User: The target is the manganese transport regulator: MKHVIPISSKRYILEIYLLQEAHGHATISGIAKVLRVTVSAASKMAGKLKTDGYIHFQPYGTVTLTKAGLEIAKKLFQDHQVLMEFYQIIGVEEKLIKKKVREVEMHIGTEVVFKIKSFIENHKKNA
The starting antibody Fv is: VH: QVQLVQSGAEVKKPGASVKVSCKASGYTFDYVTINWMRQAPGQGLEWMGWIYAYTDDTKYADKFQGRVTFTLDTSISTAYMELSRLRSDDTAVYYCARPNFGDGIPLAYWGQGTLVTVSS VL: DVVMTQSPLSLPVTLGQPASISCRSSQSLVHSGGNSRLHWYLQKPGQSPQLLIYKVSNRYSGVPDRFSGSGSGTDFTLKISRVEAEDVGVYYCMQSIEETSTFGQGTKLEIK

The predicted pose of the binder on its target:
Amino acid sequence: MKHVIPISSKRYILEIYLLQEAHGHATISGIAKVLRVTVSAASKMAGKLKTDGYIHFQPYGTVTLTKAGLEIAKKLFQDHQVLMEFYQIIGVEEKLIKKKVREVEMHIGTEVVFKIKSFIENHKKNA
Amino acid sequence: QVQLVQSGAEVKKPGASVKVSCKASGYTFDYVTINWMRQAPGQGLEWMGWIYAYTDDTKYADKFQGRVTFTLDTSISTAYMELSRLRSDDTAVYYCARPNFGDGIPLAYWGQGTLVTVSS
Amino acid sequence: DVVMTQSPLSLPVTLGQPASISCRSSQSLVHSGGNSRLHWYLQKPGQSPQLLIYKVSNRYSGVPDRFSGSGSGTDFTLKISRVEAEDVGVYYCMQSIEETSTFGQGTKLEIK
């Protein structure tokens, strides 16, 4: 059965992935900083993500993605990149692009992002 | 193919500053740290720190704290390292490097190096 | 501050013979996911460093299988089963366990 992953879980999974890629690991304090939440809130969500099978986590330790978490994170990041490029093409002000993508990326849906990717590819052919 | 292309060699006098650039290909630039290392003639590699565009954070090795500044221009995928109050023992080849995105592979891509010579 | 200590610092080797380089860290490099964050680089004469081995034992793309890495915790080894002329250069271990990185002093491999 394919279950729906909560938006908050998706946000954490993507941010853990980016921190992991940048530094080789994520920490609860680093996650809290990036997401602008308390350490307590980040720790609570990390516990849920561990229980759901998306991260390896021990209290006061580093955080890494499981294979399942990594698969989800890679899909989310692919969508993130498509939206970043799309907003650039349609002329969103450069300093706003990341903020605006973050506002929609977890809600927009993979099917819509796939259509946007097709638009971008066609746009590049005609440019 | 990821490439890091650095600015050319520089000759500076003691007390001056130098700013080395590192231009990266691809827009994953924002999602990796850009690390800076140096290597004095005949010596080993020395890590200077990193900058990370996604969080706008920097980390400096203690030895360089207060003399080095890392900056970015994400619109042209370029990182900068500025070292101030130069001394003759700052003569070195300076390298930028970044991890490979997606694999957890640290410092997979290195620039060609920039020789900075500090002499009176 | 993690200190990385390499041994030996100079390694003359007869062509075709094995070589072994040791790297020791002042603290454990084991990450919570079970991997140790120890990596090996080669700097050939006149070139930028190039990645050989990451996370102890994983060969980077294009690296010949005569190179292997092993170890855990604080003690790590790079082995070359049969040294070739192209293997000449300086070998560095590097740790990435925290937000900082530290290189070993380097091991200069030469053909004697």

Reply: All structures and binding effects described here are computed predictions, with no laboratory measurement behind them.

User: Numbering each chain sequentially, what happens with heavy-chain Y to F at position 54, D to A at position 57 and N to H at position 100?

Reply: This candidate is predicted to be harmful, and it has no reliable placement. F54 lacks the hydroxyl for hydrogen bonds to target E15 and R102, while A57 cannot keep the salt bridge to target K33. Either loss could matter.

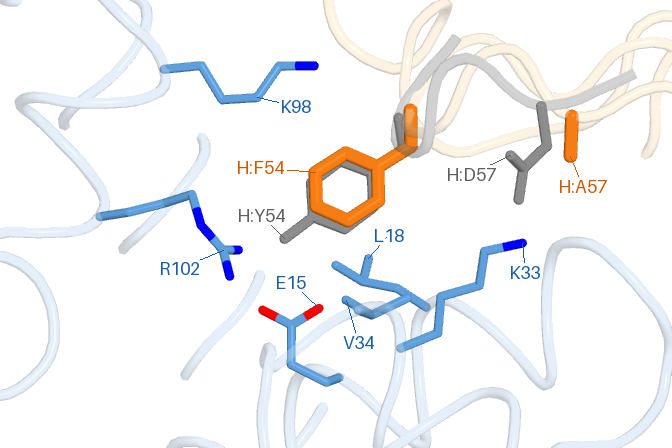
Heavy-chain Y to F at position 54 and D to A at position 57, old side chains gray and new orange, with target E15, K33 and R102 in blue. Each close-up shows one of several predicted models, with close polar atoms joined by dashes; some don't hold up in repeat predictions, and the text doesn't count them.

User: What about heavy-chain Y to I at position 31 and Y to M at position 52, with light-chain R to Q at position 37?

Reply: These swaps are predicted to be harmful. In the template, heavy-chain Y31 lies against target L18, F77 and H80, while heavy-chain Y52 and light-chain R37 hydrogen-bond to the target backbone. The replacements may lose those contacts, though their positions are uncertain.

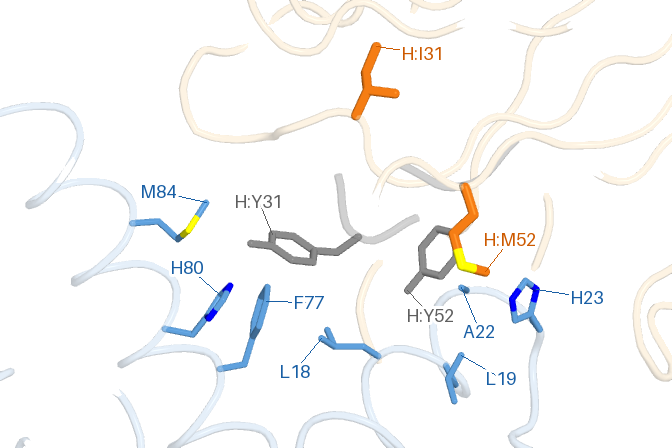
Heavy-chain Y to I at position 31 and Y to M at position 52, overlaid on the template pose near target L18, A22 and H80.

User: And heavy-chain Y to F at position 31 and G to V at position 102, with light-chain S to E at position 32?

Reply: A harmful effect is predicted, with no dependable pose. F31 cannot make tyrosine's hydrogen bond to target H80, and valine may distort the backbone that bonds to target E21. Glutamate may also be too long to replace serine against target T62.

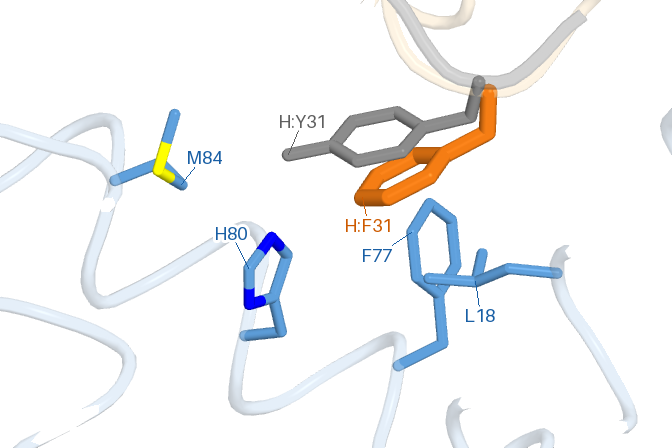
Heavy-chain Y to F at position 31, overlaid on the template pose near target L18, F77 and H80.

User: How about heavy-chain T to A at position 33 and D to E at position 57, with light-chain R to K at position 37?

Reply: This set is predicted to be harmless but no better, so the template stays. Heavy-chain A33 bonds to target A22 backbone to backbone, E57 keeps the salt bridge to target K33, and light-chain K37 still reaches the backbone of target G24. Preserved charges and partners probably explain the tolerance.

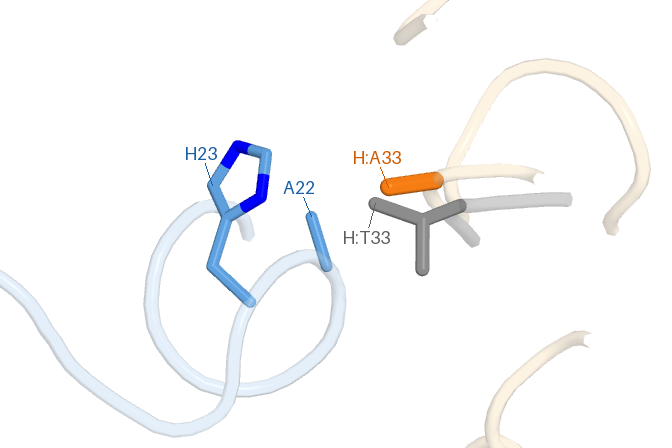
Heavy-chain T to A at position 33, beside target A22 and H23.

User: What of heavy-chain Y to W at position 31 and Y to F at position 54, with light-chain R to K at position 37?

Reply: The combination is predicted to be very harmful, and its pose is unresolved. Since the previous candidate tolerates the lysine, suspicion falls on losing the tyrosines that hydrogen-bond to target H80, E15 and R102.

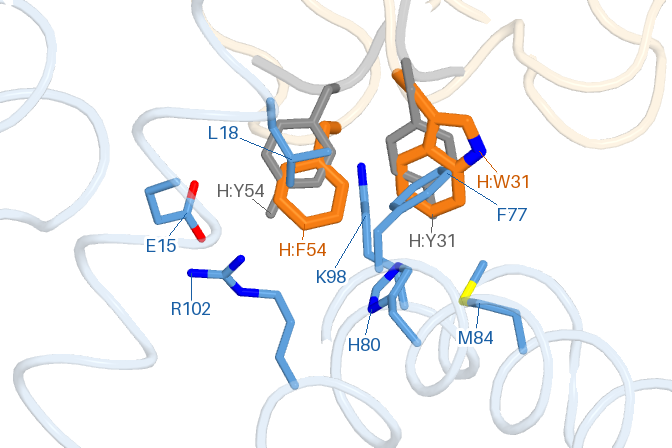
Heavy-chain Y to W at position 31 and Y to F at position 54, with target E15, H80 and R102.

User: And heavy-chain A to E at position 53 with D to R at position 103?

Reply: The pair is predicted to be harmful. Heavy-chain A53 only grazes target K98, and D103 bonds to target E21 through its backbone. With no trustworthy new pose, these contacts do not explain the result.

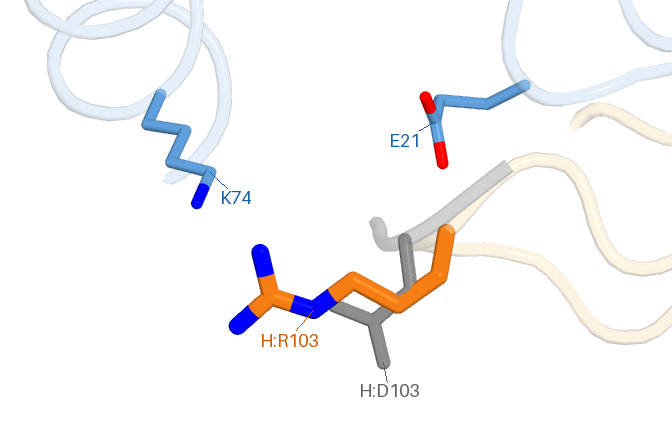
Heavy-chain D to R at position 103, with target E21 and K74.

User: What about heavy-chain T to S at position 33, P to L at position 99 and I to G at position 105?

Reply: Together they are predicted to be helpful, and this candidate becomes the template. S33 keeps a hydrogen bond to target A22 and adds one to H23. L99 also rests against target H23, whereas proline only brushes E21. Position 105 has no steady contact either way. A closer fit around target H23 may explain the gain, but no swap is isolated.

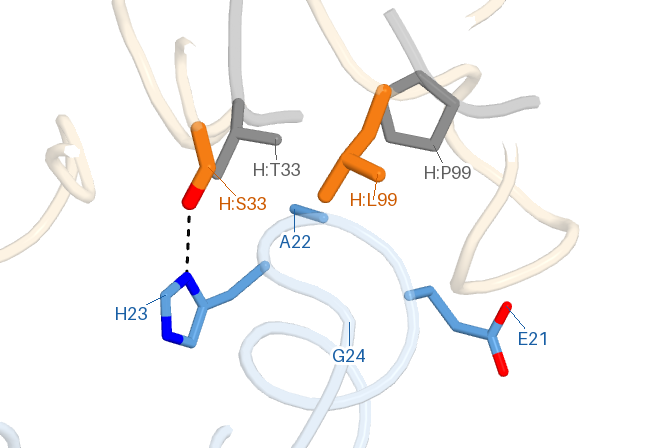
Heavy-chain T to S at position 33 and P to L at position 99, with target E21 through G24.

User: How does heavy-chain F to Y at position 101 fare with light-chain H to T at position 31?

Reply: It is predicted to be strongly harmful, leaving the pose uncertain. Heavy-chain F101 nestles among target Y17, L18, E21, A22 and F77, where an added hydroxyl may be costly to bury. The light-chain swap could also disturb contact with target T64.

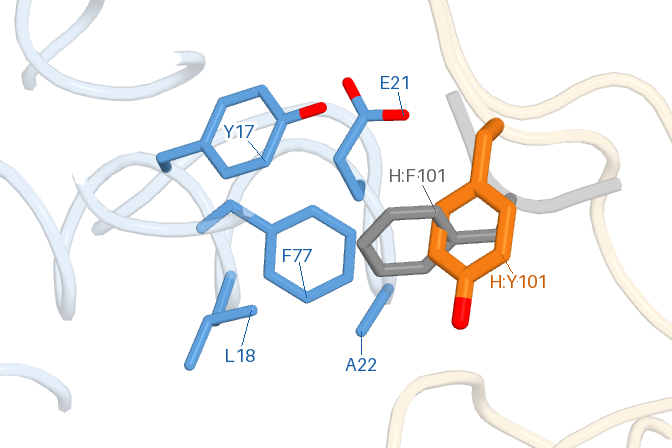
Heavy-chain F to Y at position 101, among target Y17, L18, E21 and F77.

User: And heavy-chain D to G at position 30 with Y to F at position 54?

Reply: A very harmful effect is predicted, without a reliable placement. Glycine may loosen the backbone that bonds to target K98, and F54 again lacks the hydroxyl for target E15 and R102. That hydroxyl looks important, although other swaps always accompany its removal.

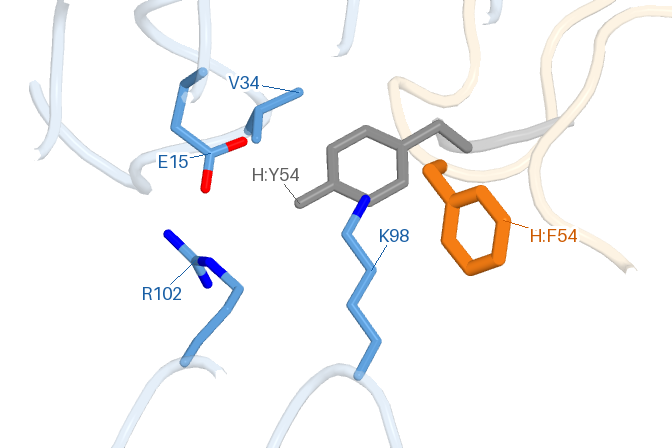
Heavy-chain Y to F at position 54, with target E15, V34, K98 and R102.

User: What about heavy-chain S to A at position 33 and G to V at position 104, with light-chain S to R at position 32?

Reply: These are predicted to be severely harmful, and no clear pose emerges. The template's heavy-chain S33 hydrogen-bonds to target H23, and its light-chain S32 to target T64. Alanine at position 33 is tolerated in an earlier candidate, so crowding by valine or arginine seems the likelier cause.

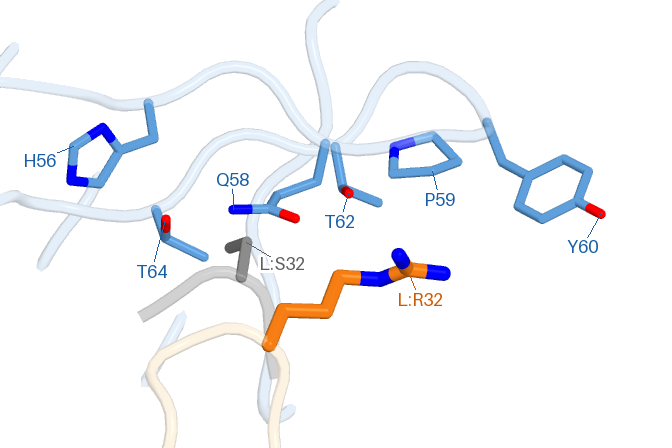
Light-chain S to R at position 32, near target H56, Q58, T62 and T64.

User: And heavy-chain Y to F at position 31 with light-chain E to R at position 98?

Reply: This candidate is predicted to be harmful. Heavy-chain F31 still sits against target L18 and H80 but loses the H80 hydrogen bond and the K98 contact. Light-chain R98 touches target H25 without the former backbone bond, and heavy-chain F101 loses target Y17. Packing alone apparently cannot replace those polar links.

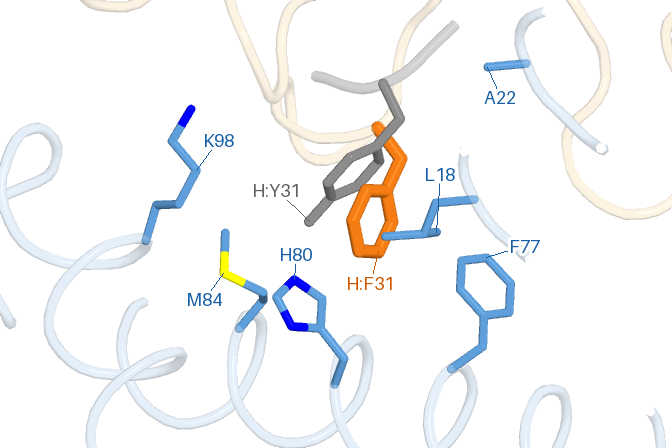
Heavy-chain Y to F at position 31, with target L18, H80 and K98.

User: What of heavy-chain F to M at position 101 and G to M at position 105?

Reply: The pair is predicted to be helpful and enters the template. M101 retains target Y17, E21 and F77, while M105 reaches target E21, A22 and G24, where glycine has no steady contact. The pose shifts, and heavy-chain T55 gains a hydrogen bond to target H23 as S33 loses its own. Flexible, nonpolar methionines may mold well to this surface.

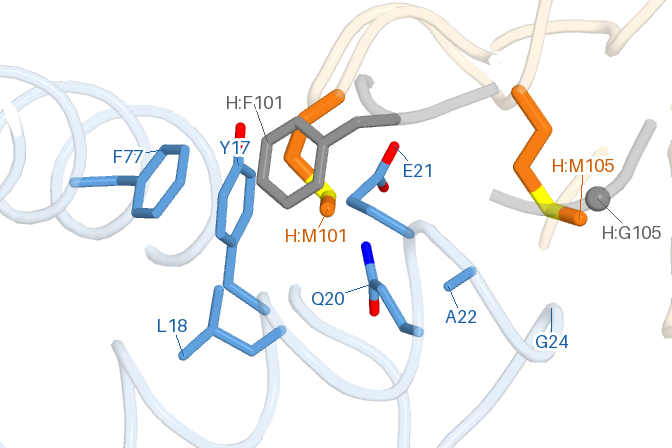
Heavy-chain F to M at position 101 and G to M at position 105, with target Y17, E21, A22 and F77.

User: How about heavy-chain D to S at position 57 and G to Y at position 102, with light-chain K to Q at position 55?

Reply: The set is predicted to be very harmful, with no dependable pose. Heavy-chain G102 bonds through its backbone to target Y17, E21 and K74, probably leaving little room for a ring, and serine may lose heavy-chain D57's bond to target H23. Any relief of repulsion between light-chain K55 and target K74 fails to compensate.

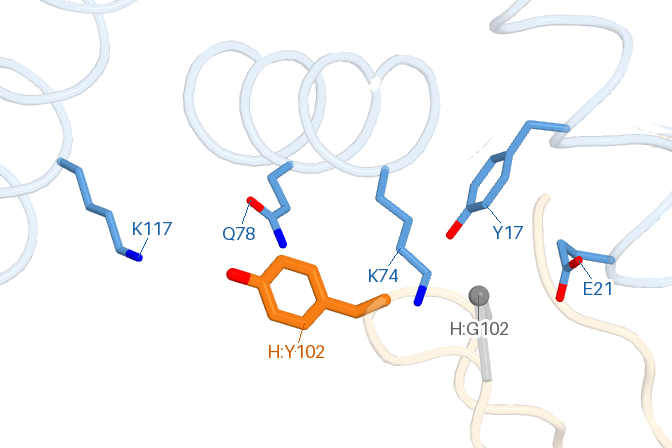
Heavy-chain G to Y at position 102, overlaid on the template pose near target Y17, E21 and K74.

User: And heavy-chain L to P at position 99 and M to G at position 105, with light-chain H to D at position 31?

Reply: These swaps are predicted to be helpful and are carried forward. P99 fits against target A22 and H23, where leucine now makes little contact. Heavy-chain G105 and light-chain D31 merely skim the target, giving up their predecessors' firmer contacts. However, the pose shifts so that heavy-chain D30 forms a salt bridge with target K98 and heavy-chain V32 meets target A22. The gain may come from this reseating.

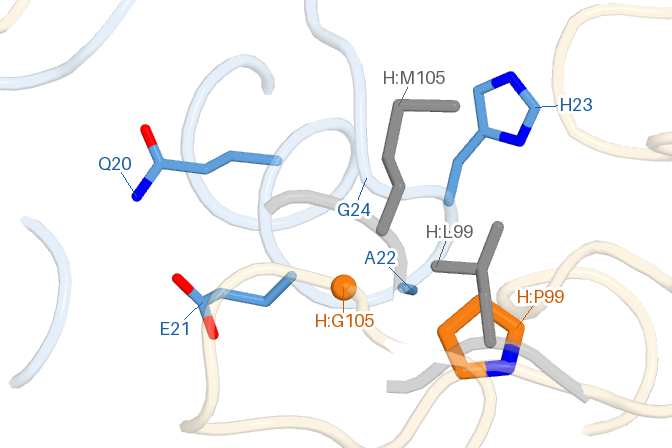
Heavy-chain L to P at position 99 and M to G at position 105, with the old binder overlaid on the new pose near target Q20 through G24.

User: Which candidate is best overall, and what does this target want?

Reply: That latest template, predicted to bind far better than the start, is best: VH: QVQLVQSGAEVKKPGASVKVSCKASGYTFDYVSINWMRQAPGQGLEWMGWIYAYTDDTKYADKFQGRVTFTLDTSISTAYMELSRLRSDDTAVYYCARPNMGDGGPLAYWGQGTLVTVSS VL: DVVMTQSPLSLPVTLGQPASISCRSSQSLVDSGGNSRLHWYLQKPGQSPQLLIYKVSNRYSGVPDRFSGSGSGTDFTLKISRVEAEDVGVYYCMQSIEETSTFGQGTKLEIK

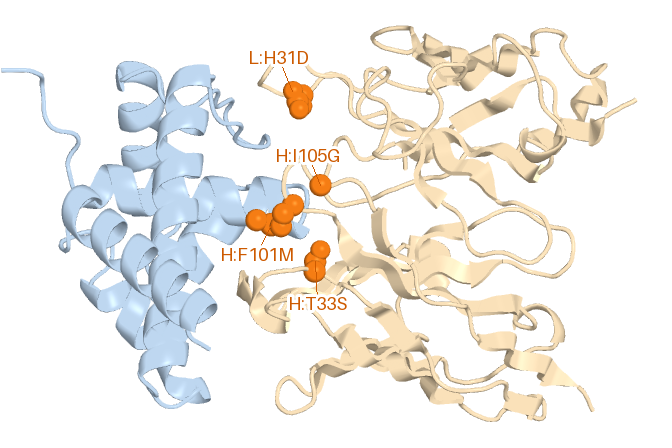
The whole final complex, target pale blue and binder pale orange, with side chains that differ from the start as orange spheres.

It differs from the start at heavy-chain S33, M101 and G105 and light-chain D31.

The predictions favor tyrosines at heavy-chain 31, for target H80, and 54, for target E15 and R102, with acidic residues at heavy-chain 30 and 57 facing target K98 and K33. They also favor a small heavy-chain residue 33 beside target A22 and H23, a nonpolar residue 101 against target F77, and glycines at 102 and 104 offering backbone bonds to target E21. Small, polar light-chain S32 suits target T62 and T64, a basic light-chain residue 37 reaches target G24, and light-chain E98 bonds to target H25. Preferences at heavy-chain 99 and 105 appear to depend on the pose.

Judging from these combined swaps, the predictions argue against removing the tyrosine hydroxyls, adding one at heavy-chain 101, or placing bulk at heavy-chain 102 and 104 or light-chain 32.